# Reading a nanobody interface on the ribonuclease P protein

The surface this nanobody covers belongs to the ribonuclease P protein component from Flavobacteriales. It spans a helix, neighbouring strands bearing aromatic side chains, and a loop rich in lysine and arginine.

Target sequence: MNQKYPTKEKLKQKREIDLLFGKGKWLTCGNLRVISIDLDKKPQEGLIVENQKVGVSVSKRYFKKAVHRNRIKRQLREVYRLNKSVFTTVFGAHSLSMIFWVSSEMPKDFKSLEQNFISLCKSKK

Starting nanobody (VHH): EVQLVESGGGLVQPGGSLRLSCAASGFDLDEYSMSWVRQAPGKGLEWVATILSIFGLKYYVDSVKGRFTISRDNAKKSLYLQMNSLRAEDTAVYYCARDADIRFGKGGGIKYDHRGQGTLVTVSS

Structure prediction before any mutation:
């Protein structure tokens, strides 16, 4: 079981992020939101990815201090790593996605964050 | 108290240029996605441009691409819309708006939690 989050899976390129926010679709469950585009279902000219790419984000509107945002981002990356197979099945092996925490409260604990993440994945049809 | 105040509108001939400004107070400008929307006489609101809080990504309605540029200056708490090659159909009241959540644009729906009172742009011979 591959639970790594290597550099090739990190969403960092401006062109990919621009496409994601321009044409991606939003999914919300609890305190998590995902914007995602499946490039197998919506091919884009001149853009081919060899694997899914995932980014994480926490808005400054929820947390002014970077230490809090970075702690939440680490938890989001960890929950993604541990649940990568279900995420890939739901959003596609050649997808671009960004995962957001959208609450002014810190995640209660890792278990509740993971339950929210799994519920988010199960809510996509 | 959140306030948005637009300025820079006026009468201009077709092909001309205007730069709209929006002074923001009561929040940090780089923490929110910000938009320009417009309302032509007798019509509903039309989305024009958005600058996201993430990476400063910029998006435009097709009718203004290549002619309009959204920008912001976080130190001056100001949002701008540079409008070039103006056409009669650009005549409208222009509003600066703060995005209520991280969704925007094209098929996801944008909700704005604050909007200014607007500045009139008239493009006429």
């Amino acid at each position: 079981m591959n639970q790594k989050y290597p550099t090739k899976e990190k969403l960092k390129q401006k062109r990919e992020i621009d496409l994601l926010f321009g044409k991606g679709k939003w999914l919300t469950c609890g305190n998590l939101r995902v914007i995602s585009i499946d490039l197998d279902k919506k091919p884009q000219e001149g853009l081919i990815v060899e694997n899914q790419k995932v980014g994480v984000s926490v808005s400054k509107r929820y947390f002014k201090k970077a230490v809090h945002r970075n702690r939440i981002k680490r938890q989001l990356r960890e929950v993604y790593r541990l649940n990568k197979s279900v995420f890939t099945t739901v959003f596609g092996a050649h997808s671009l996605s960004m995962i957001f925490w959208v609450s002014s409260e810190m995640p209660k604990d890792f278990k509740s964050l993971e339950q929210n993440f799994i519920s988010l994945c199960k809510s996509k049809k | 108290e959140v306030q948005l105040v637009e300025s820079g509108g006026g009468l201009v001939q077709p092909g001309g240029s205007l730069r709209l400004s929006c002074a923001a107070s009561g929040f940090d400008l780089d923490e929110y996605s910000m938009s320009w929307v417009r309302q032509a006489p007798g019509k509903g609101l039309e989305w024009v441009a958005t600058i996201l809080s993430i990476f400063g990504l910029k998006y435009y309605v097709d009718s203004v691409k290549g002619r309009f540029t959204i920008s912001r200056d976080n130190a001056k708490k100001s949002l701008y819309l540079q409008m070039n090659s103006l056409r009669a159909e650009d005549t409208a009241v222009y509003y600066c708006a703060r995005d209520a959540d991280i969704r925007f644009g094209k098929g996801g729906g944008i909700k704005y939690d604050h909007r200014g009172q607007g500045t009139l742009v008239t493009v006429s011979s």

All structures and binding changes here are computed, and none is confirmed by measurement. Numbering runs sequentially along each chain, without an antibody scheme. Each candidate mutates the working design, meaning the best binder so far.

## 1. A100D and I102M

Both mutations sit in CDR3. The starting design cannot be placed reliably on the target, so the old contacts are unknown. For this variant, the predicted strength of binding shrinks. It also lacks a reliable pose, leaving no contacts to explain the drop. The start remains the working design.

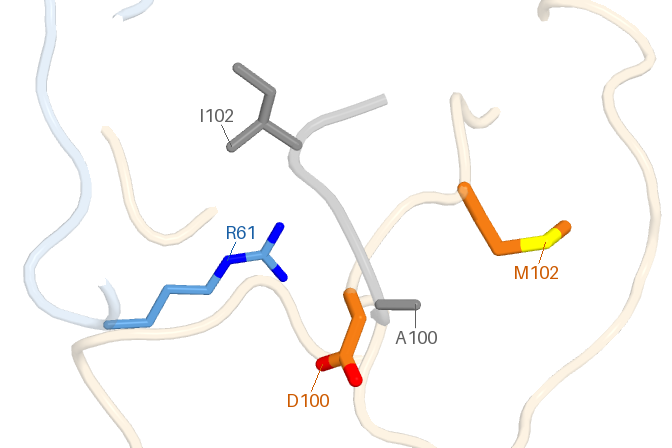
A100D and I102M near target Arg61, with the old binder laid onto the new pose (old side chains gray, new ones orange, target residues blue). The close-ups each come from a single predicted structure, whose polar contacts are dashed; a bond that most other predictions lack is treated as absent in the text.

## 2. I54M and D99N

Binder Ile54 is in CDR2 and Asp99 in CDR3, neither with known contacts. With these mutations, the binder is expected to bind far more tightly. A credible pose appears, with Met54 against target Ser59 and a backbone hydrogen bond from Asn99 to target Arg61. A more flexible side chain or the removal of a charge could help, but the effects cannot be separated. Both mutations carry forward.

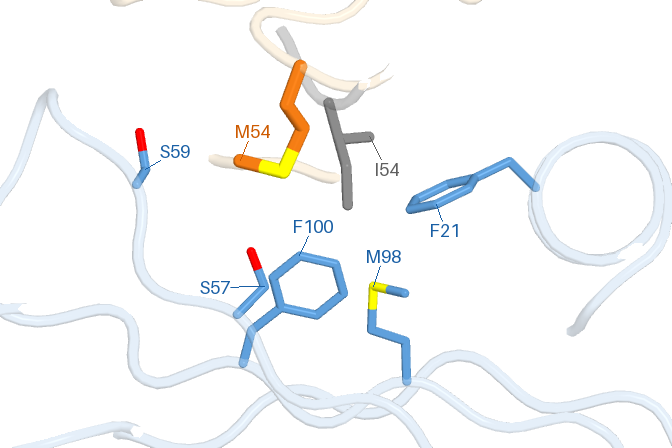
I54M with target Phe21, Ser57, Ser59, Met98 and Phe100.

## 3. D28E and F55W

Asp28 in CDR1 grazes target Lys64, while Phe55 in CDR2 rests on target Ile17, Phe21 and Met98. Relative to the working design, the pair makes a better predicted binder.

Trp55 keeps those contacts, reaches target Phe100 and makes a backbone hydrogen bond to target Lys14. Binder Glu31 gains one to target Ser59, while Glu28 has no lasting contact. The larger ring plausibly fills the hydrophobic patch between helix and strands better, though this pair alone cannot establish that. Both are kept.

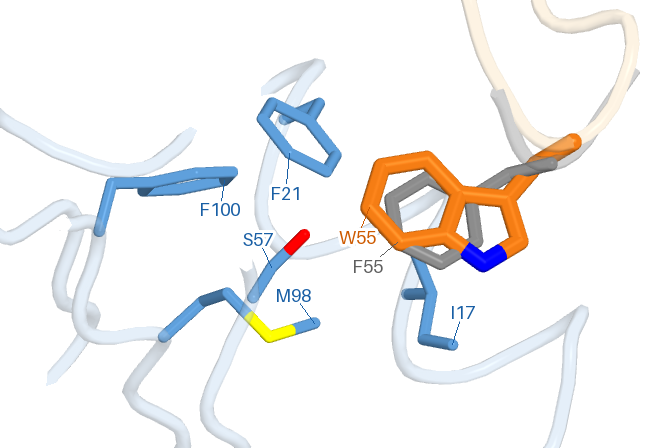
F55W among target Ile17, Phe21, Ser57, Met98 and Phe100.

## 4. E31Y and R103L

Besides its backbone bond, Glu31 in CDR1 touches target Lys60 and forms a salt bridge with target Lys64. Arg103 in CDR3 lies on target Trp26, near the like charge of target Arg33. The resulting complex is likely no different in strength.

Tyr31 loses the salt bridge, while Leu103 contacts target Trp26, Thr28 and Arg33 without repulsion. A loss and a gain may cancel. Neither mutation is kept.

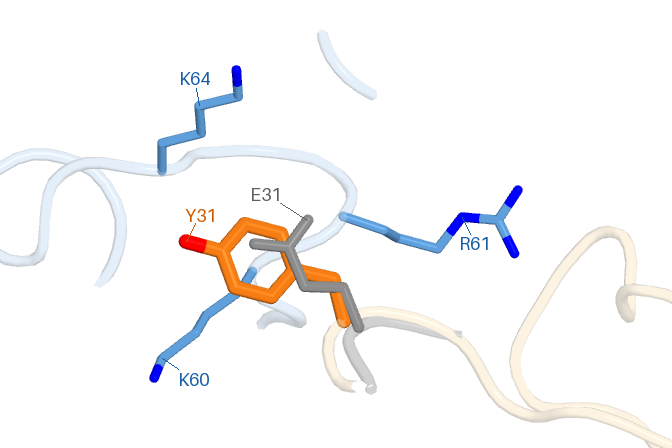
E31Y beside target Lys60, Arg61 and Lys64.

## 5. Y32E

Tyr32 in CDR1 lies against target Arg61. With Y32E, the binder's modelled hold loosens sharply, and no dependable pose remains. An acid might seem a natural partner for arginine, but the result suggests that the broad aromatic face matters more here. Tyr32 stays.

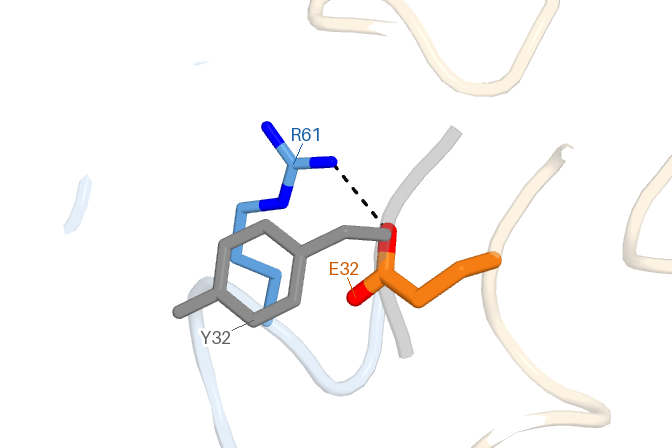
Y32E next to target Arg61.

## 6. W55F and F104Y

Binder Trp55 covers the hydrophobic patch, and Phe104 in CDR3 touches target Phe21. Built from the working design, this variant is predicted to be much the weaker binder. Its placement is uncertain. A smaller ring at 55 or a new hydroxyl near nonpolar surface could be responsible, and both mutations are dropped.

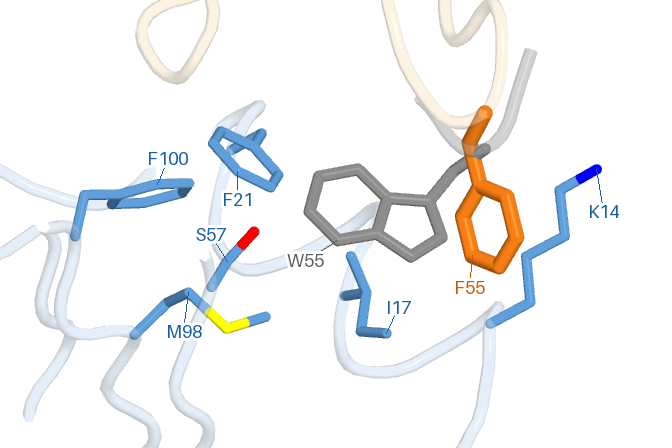
W55F laid onto the earlier pose, with target Lys14, Ile17, Phe21, Met98 and Phe100.

## 7. W55F and I102D

Binder Trp55 and Ile102 both touch target Phe100, and Ile102 also meets target Trp26. For this variant, computed binding strength falls.

Phe55 loses target Phe100 and the bond to target Lys14. Asp102 trades its aromatic neighbours for a salt bridge with target Arg61. Binder Met54 picks up target Phe100, and Glu31 loses its backbone bond. The new contacts apparently do not repay the lost ones, so the working design stands.

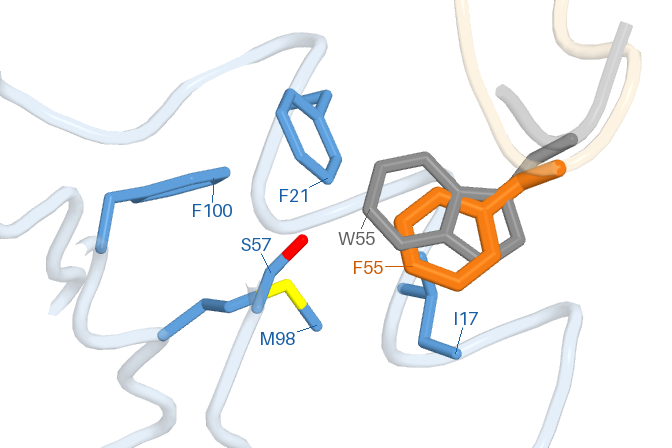
W55F among target Ile17, Phe21, Ser57, Met98 and Phe100.

## 8. N99Y

Binder Asn99 makes a backbone hydrogen bond to target Arg61. With N99Y, the binder is expected to bind far less tightly, and it cannot be positioned with confidence. A backbone contact can still depend on the side chain, since a bulky ring may reshape the base of CDR3. Asn99 stays.

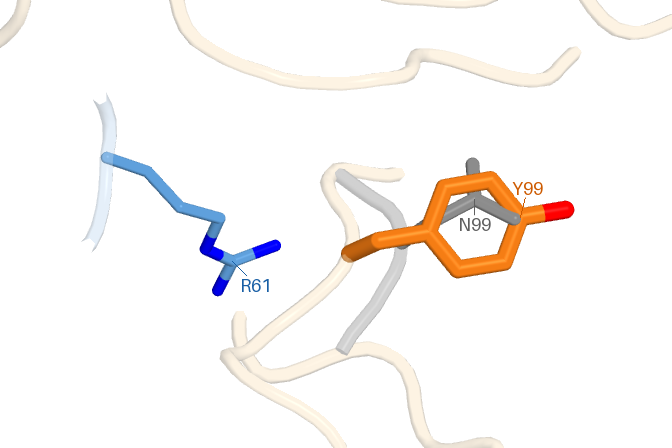
N99Y laid onto the earlier pose, near target Arg61.

## 9. G105T

Gly105 in CDR3 has no consistent contact with the target. Relative to the working design, G105T makes a better predicted binder.

Thr105 leans on target Lys23 and hydrogen-bonds to target Trp26. Elsewhere, binder Asp30 gains a salt bridge with target Lys60, Glu31 meets target Arg61, and Ile102 reaches target Val102. Binder Arg98 is no longer near the like charge of target Arg61, while the backbone bonds of Glu31 and Trp55 disappear. Threonine probably both adds an anchor and restrains a flexible loop. It carries forward.

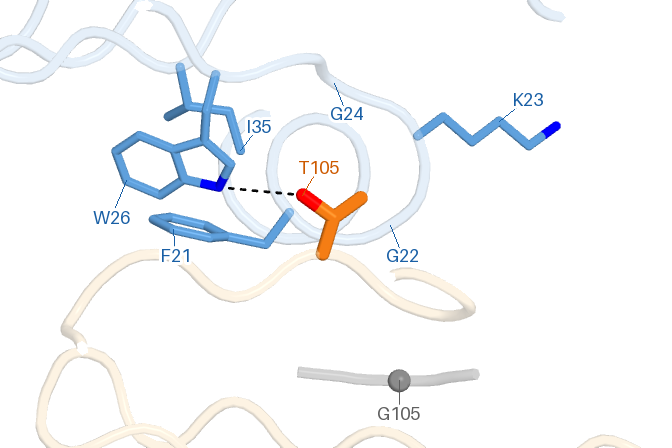
G105T with target Phe21, Gly22, Lys23 and Trp26, the old binder laid onto the new pose.

## 10. D30N and F104M

Asp30 in CDR1 pairs with target Lys60, and binder Phe104 now makes a backbone hydrogen bond to target Trp26. The mutant complex is likely much looser, and has no trustworthy pose. Neutralising the acid, removing a ring that may support CDR3, or both could account for this. Neither is kept.

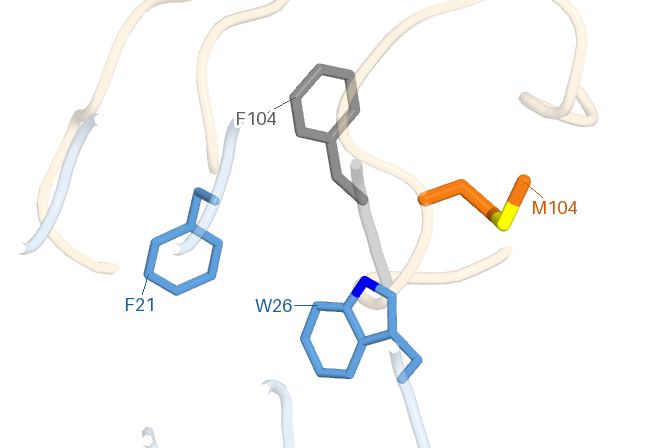
F104M beside target Phe21 and Trp26.

## 11. I102L and T105D

Binder Ile102 contacts target Trp26, Arg33, Phe100 and Val102, while Thr105 engages target Lys23 and Trp26. With these mutations, the predicted hold loosens greatly.

Leu102 keeps only target Phe100, and Asp105 finds no stable partner. Binder Arg103 and Lys106 lose hydrogen bonds too, although Asp101 gains a salt bridge with target Arg33. The disturbance seems to spread along CDR3, and both mutations are discarded.

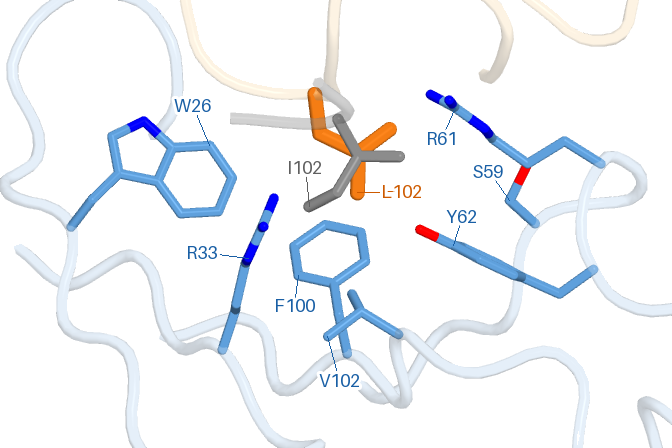
I102L with target Trp26, Arg33, Arg61, Phe100 and Val102.

## 12. Y32Q and L57K

Binder Tyr32 rests on target Arg61, and Leu57 in CDR2 on Lys14, Ile17 and Asp18 of the target helix. Made from the working design, this variant is by far the weaker binder in the prediction, with no clear pose. Glutamine removes the ring, and lysine may bring an unwelcome charge near target Lys14 and Ile17. Neither is adopted.

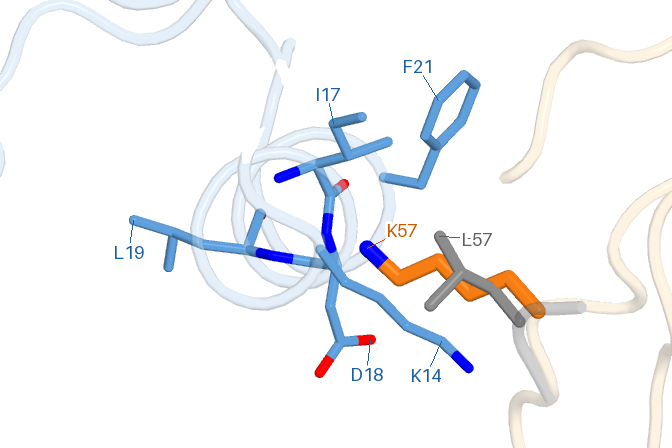
L57K laid onto the earlier pose, with target Lys14, Ile17, Asp18 and Phe21.

## 13. W55S and R103V

Binder Trp55 now touches target Ile17, Phe21, Ser57, Met98 and Phe100. Binder Arg103 lies along target Trp26 and Arg33 and hydrogen-bonds to target Thr28. For this variant, predicted binding strength drops steeply, and the pose becomes unreliable. Serine probably leaves the hydrophobic patch uncovered, though the branched valine may contribute. Both are rejected.

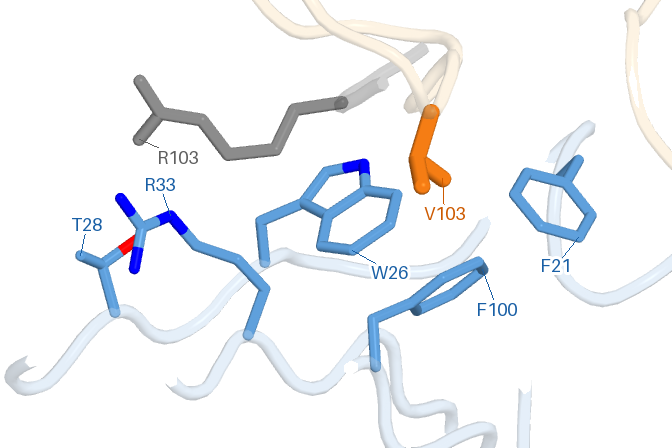
R103V laid onto the earlier pose, with target Trp26, Thr28 and Arg33.

## 14. R103G

This removes the binder side chain that meets target Trp26, Thr28 and Arg33. With R103G, the binder is expected to bind less tightly.

Gly103 makes only a backbone hydrogen bond to target Trp26, and binder Asp101 pairs with target Arg33. Lost packing and added flexibility probably outweigh the more favourable charges. Arg103 stays.

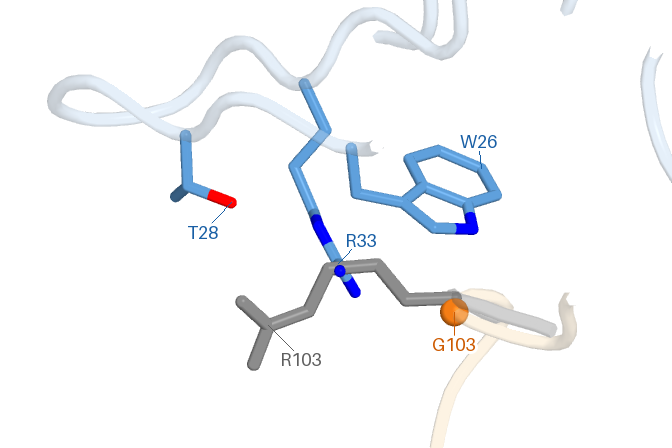
R103G beside target Trp26, Thr28 and Arg33.

## 15. E31D and D101Y

Binder Glu31 touches target Lys60 and Arg61 and pairs with target Lys64, while Asp101 in CDR3 only brushes target Arg61. The complex bearing both mutations is likely far looser, with no settled placement. The shorter acid may reach the basic loop poorly, or tyrosine may crowd CDR3. The working design is unchanged.

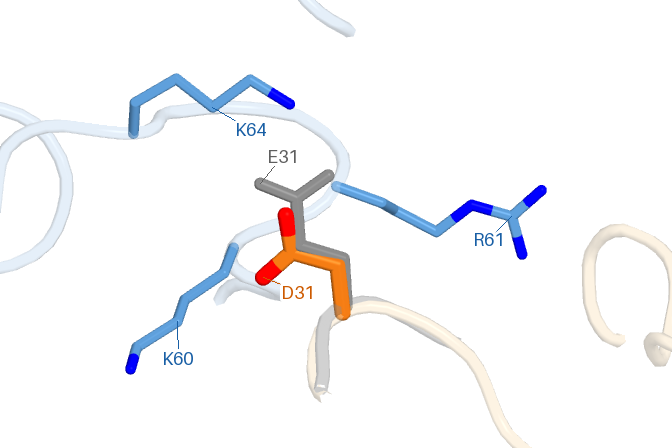
E31D laid onto the earlier pose, with target Lys60, Arg61 and Lys64.

## 16. R103M

Binder Arg103 combines packing and a hydrogen bond to target Thr28 with a positive charge close to target Arg33. With R103M, the computed hold is essentially unchanged.

Met103 still lies on target Trp26 and Arg33, and binder Phe104 regains target Phe21. Set beside the glycine result, this suggests that a long side chain matters more than charge or the hydrogen bond. With no clear gain, Arg103 remains.

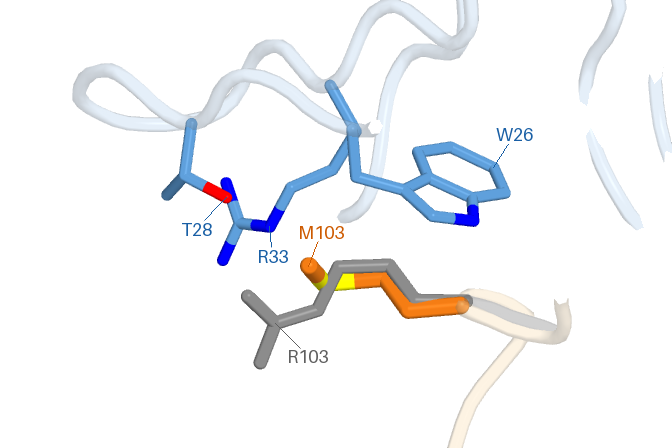
R103M beside target Trp26, Thr28 and Arg33.

## 17. Y32G

This takes away the binder ring that lies against target Arg61. Relative to the working design, Y32G makes a much poorer predicted binder, with no convincing pose. As with glutamate, the likely cost is the missing ring, which may also support CDR1 itself. Tyr32 is retained.

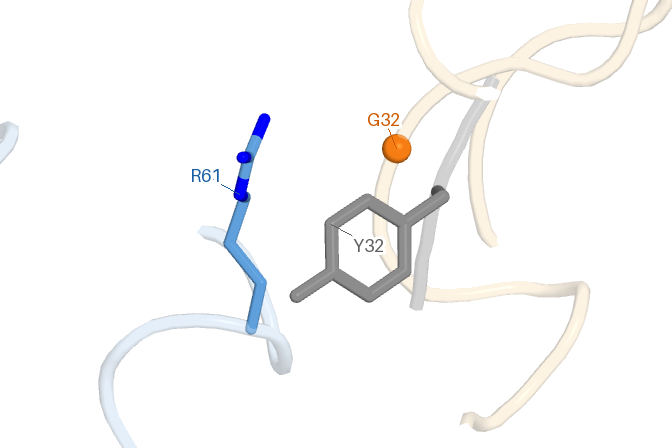
Y32G laid onto the earlier pose, near target Arg61.

## 18. L52M and K106H

Leu52 in CDR2 touches target Phe21. Lys106 in CDR3 shares a backbone-to-backbone hydrogen bond with that residue and rests on target Gly22. Derived from the working design, this variant is modelled as a far weaker binder.

Met52 keeps its contact, but His106 loses the bond and only skims target Gly22, while binder Thr105 loses both partners. That points toward a displaced CDR3, without clearing L52M. Neither is kept.

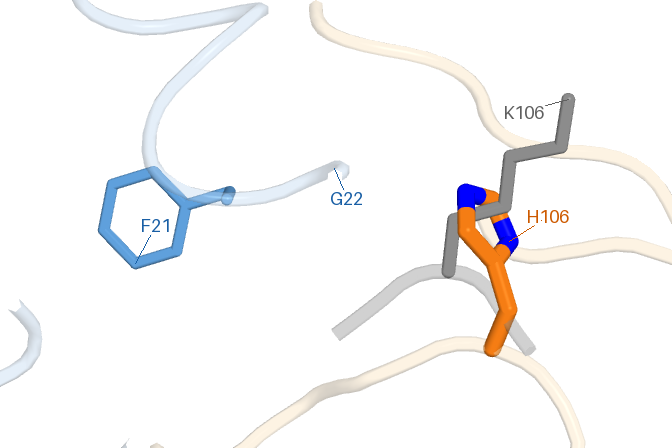
K106H beside target Phe21 and Gly22.

## What this target wants from a binder

The best design is candidate 9, which carries D28E, I54M, F55W, D99N and G105T. It has a confidently modelled interface and is predicted to bind far better than the start.

Final sequence: EVQLVESGGGLVQPGGSLRLSCAASGFELDEYSMSWVRQAPGKGLEWVATILSMWGLKYYVDSVKGRFTISRDNAKKSLYLQMNSLRAEDTAVYYCARNADIRFTKGGGIKYDHRGQGTLVTVSS

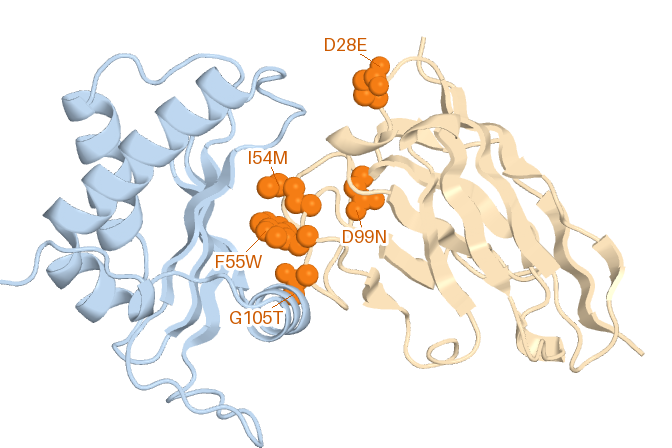
The whole final complex, with the target pale blue, the binder pale orange and side chains that differ from the start as orange spheres.

On the hydrophobic patch around target Ile17, Phe21, Met98 and Phe100, the predictions favor a large aromatic at binder position 55, flanked by Leu52 and Leu57. Binder Tyr59 adds hydrogen bonding to target Asp18. Every candidate that shrinks Trp55 fares worse, although each carries another mutation.

At the target's basic loop, they favor acids at binder positions 30 and 31, facing target Lys60 and Lys64, and the ring of Tyr32 against target Arg61. The backbone bond to that arginine comes from binder Ala100 in the final model, and neighbouring position 99 does much better with asparagine than with tyrosine.

Around target Trp26, they favor a closely fitted CDR3, with isoleucine at 102, a long side chain such as arginine or methionine at 103, threonine at 105, and backbone hydrogen bonds from 104 and 106.

The predictions argue against stripping aromatic rings, cutting packed side chains back to glycine, or adding acids simply because the target is basic. Several candidates gain a salt bridge while losing packing, and each is predicted to bind more weakly.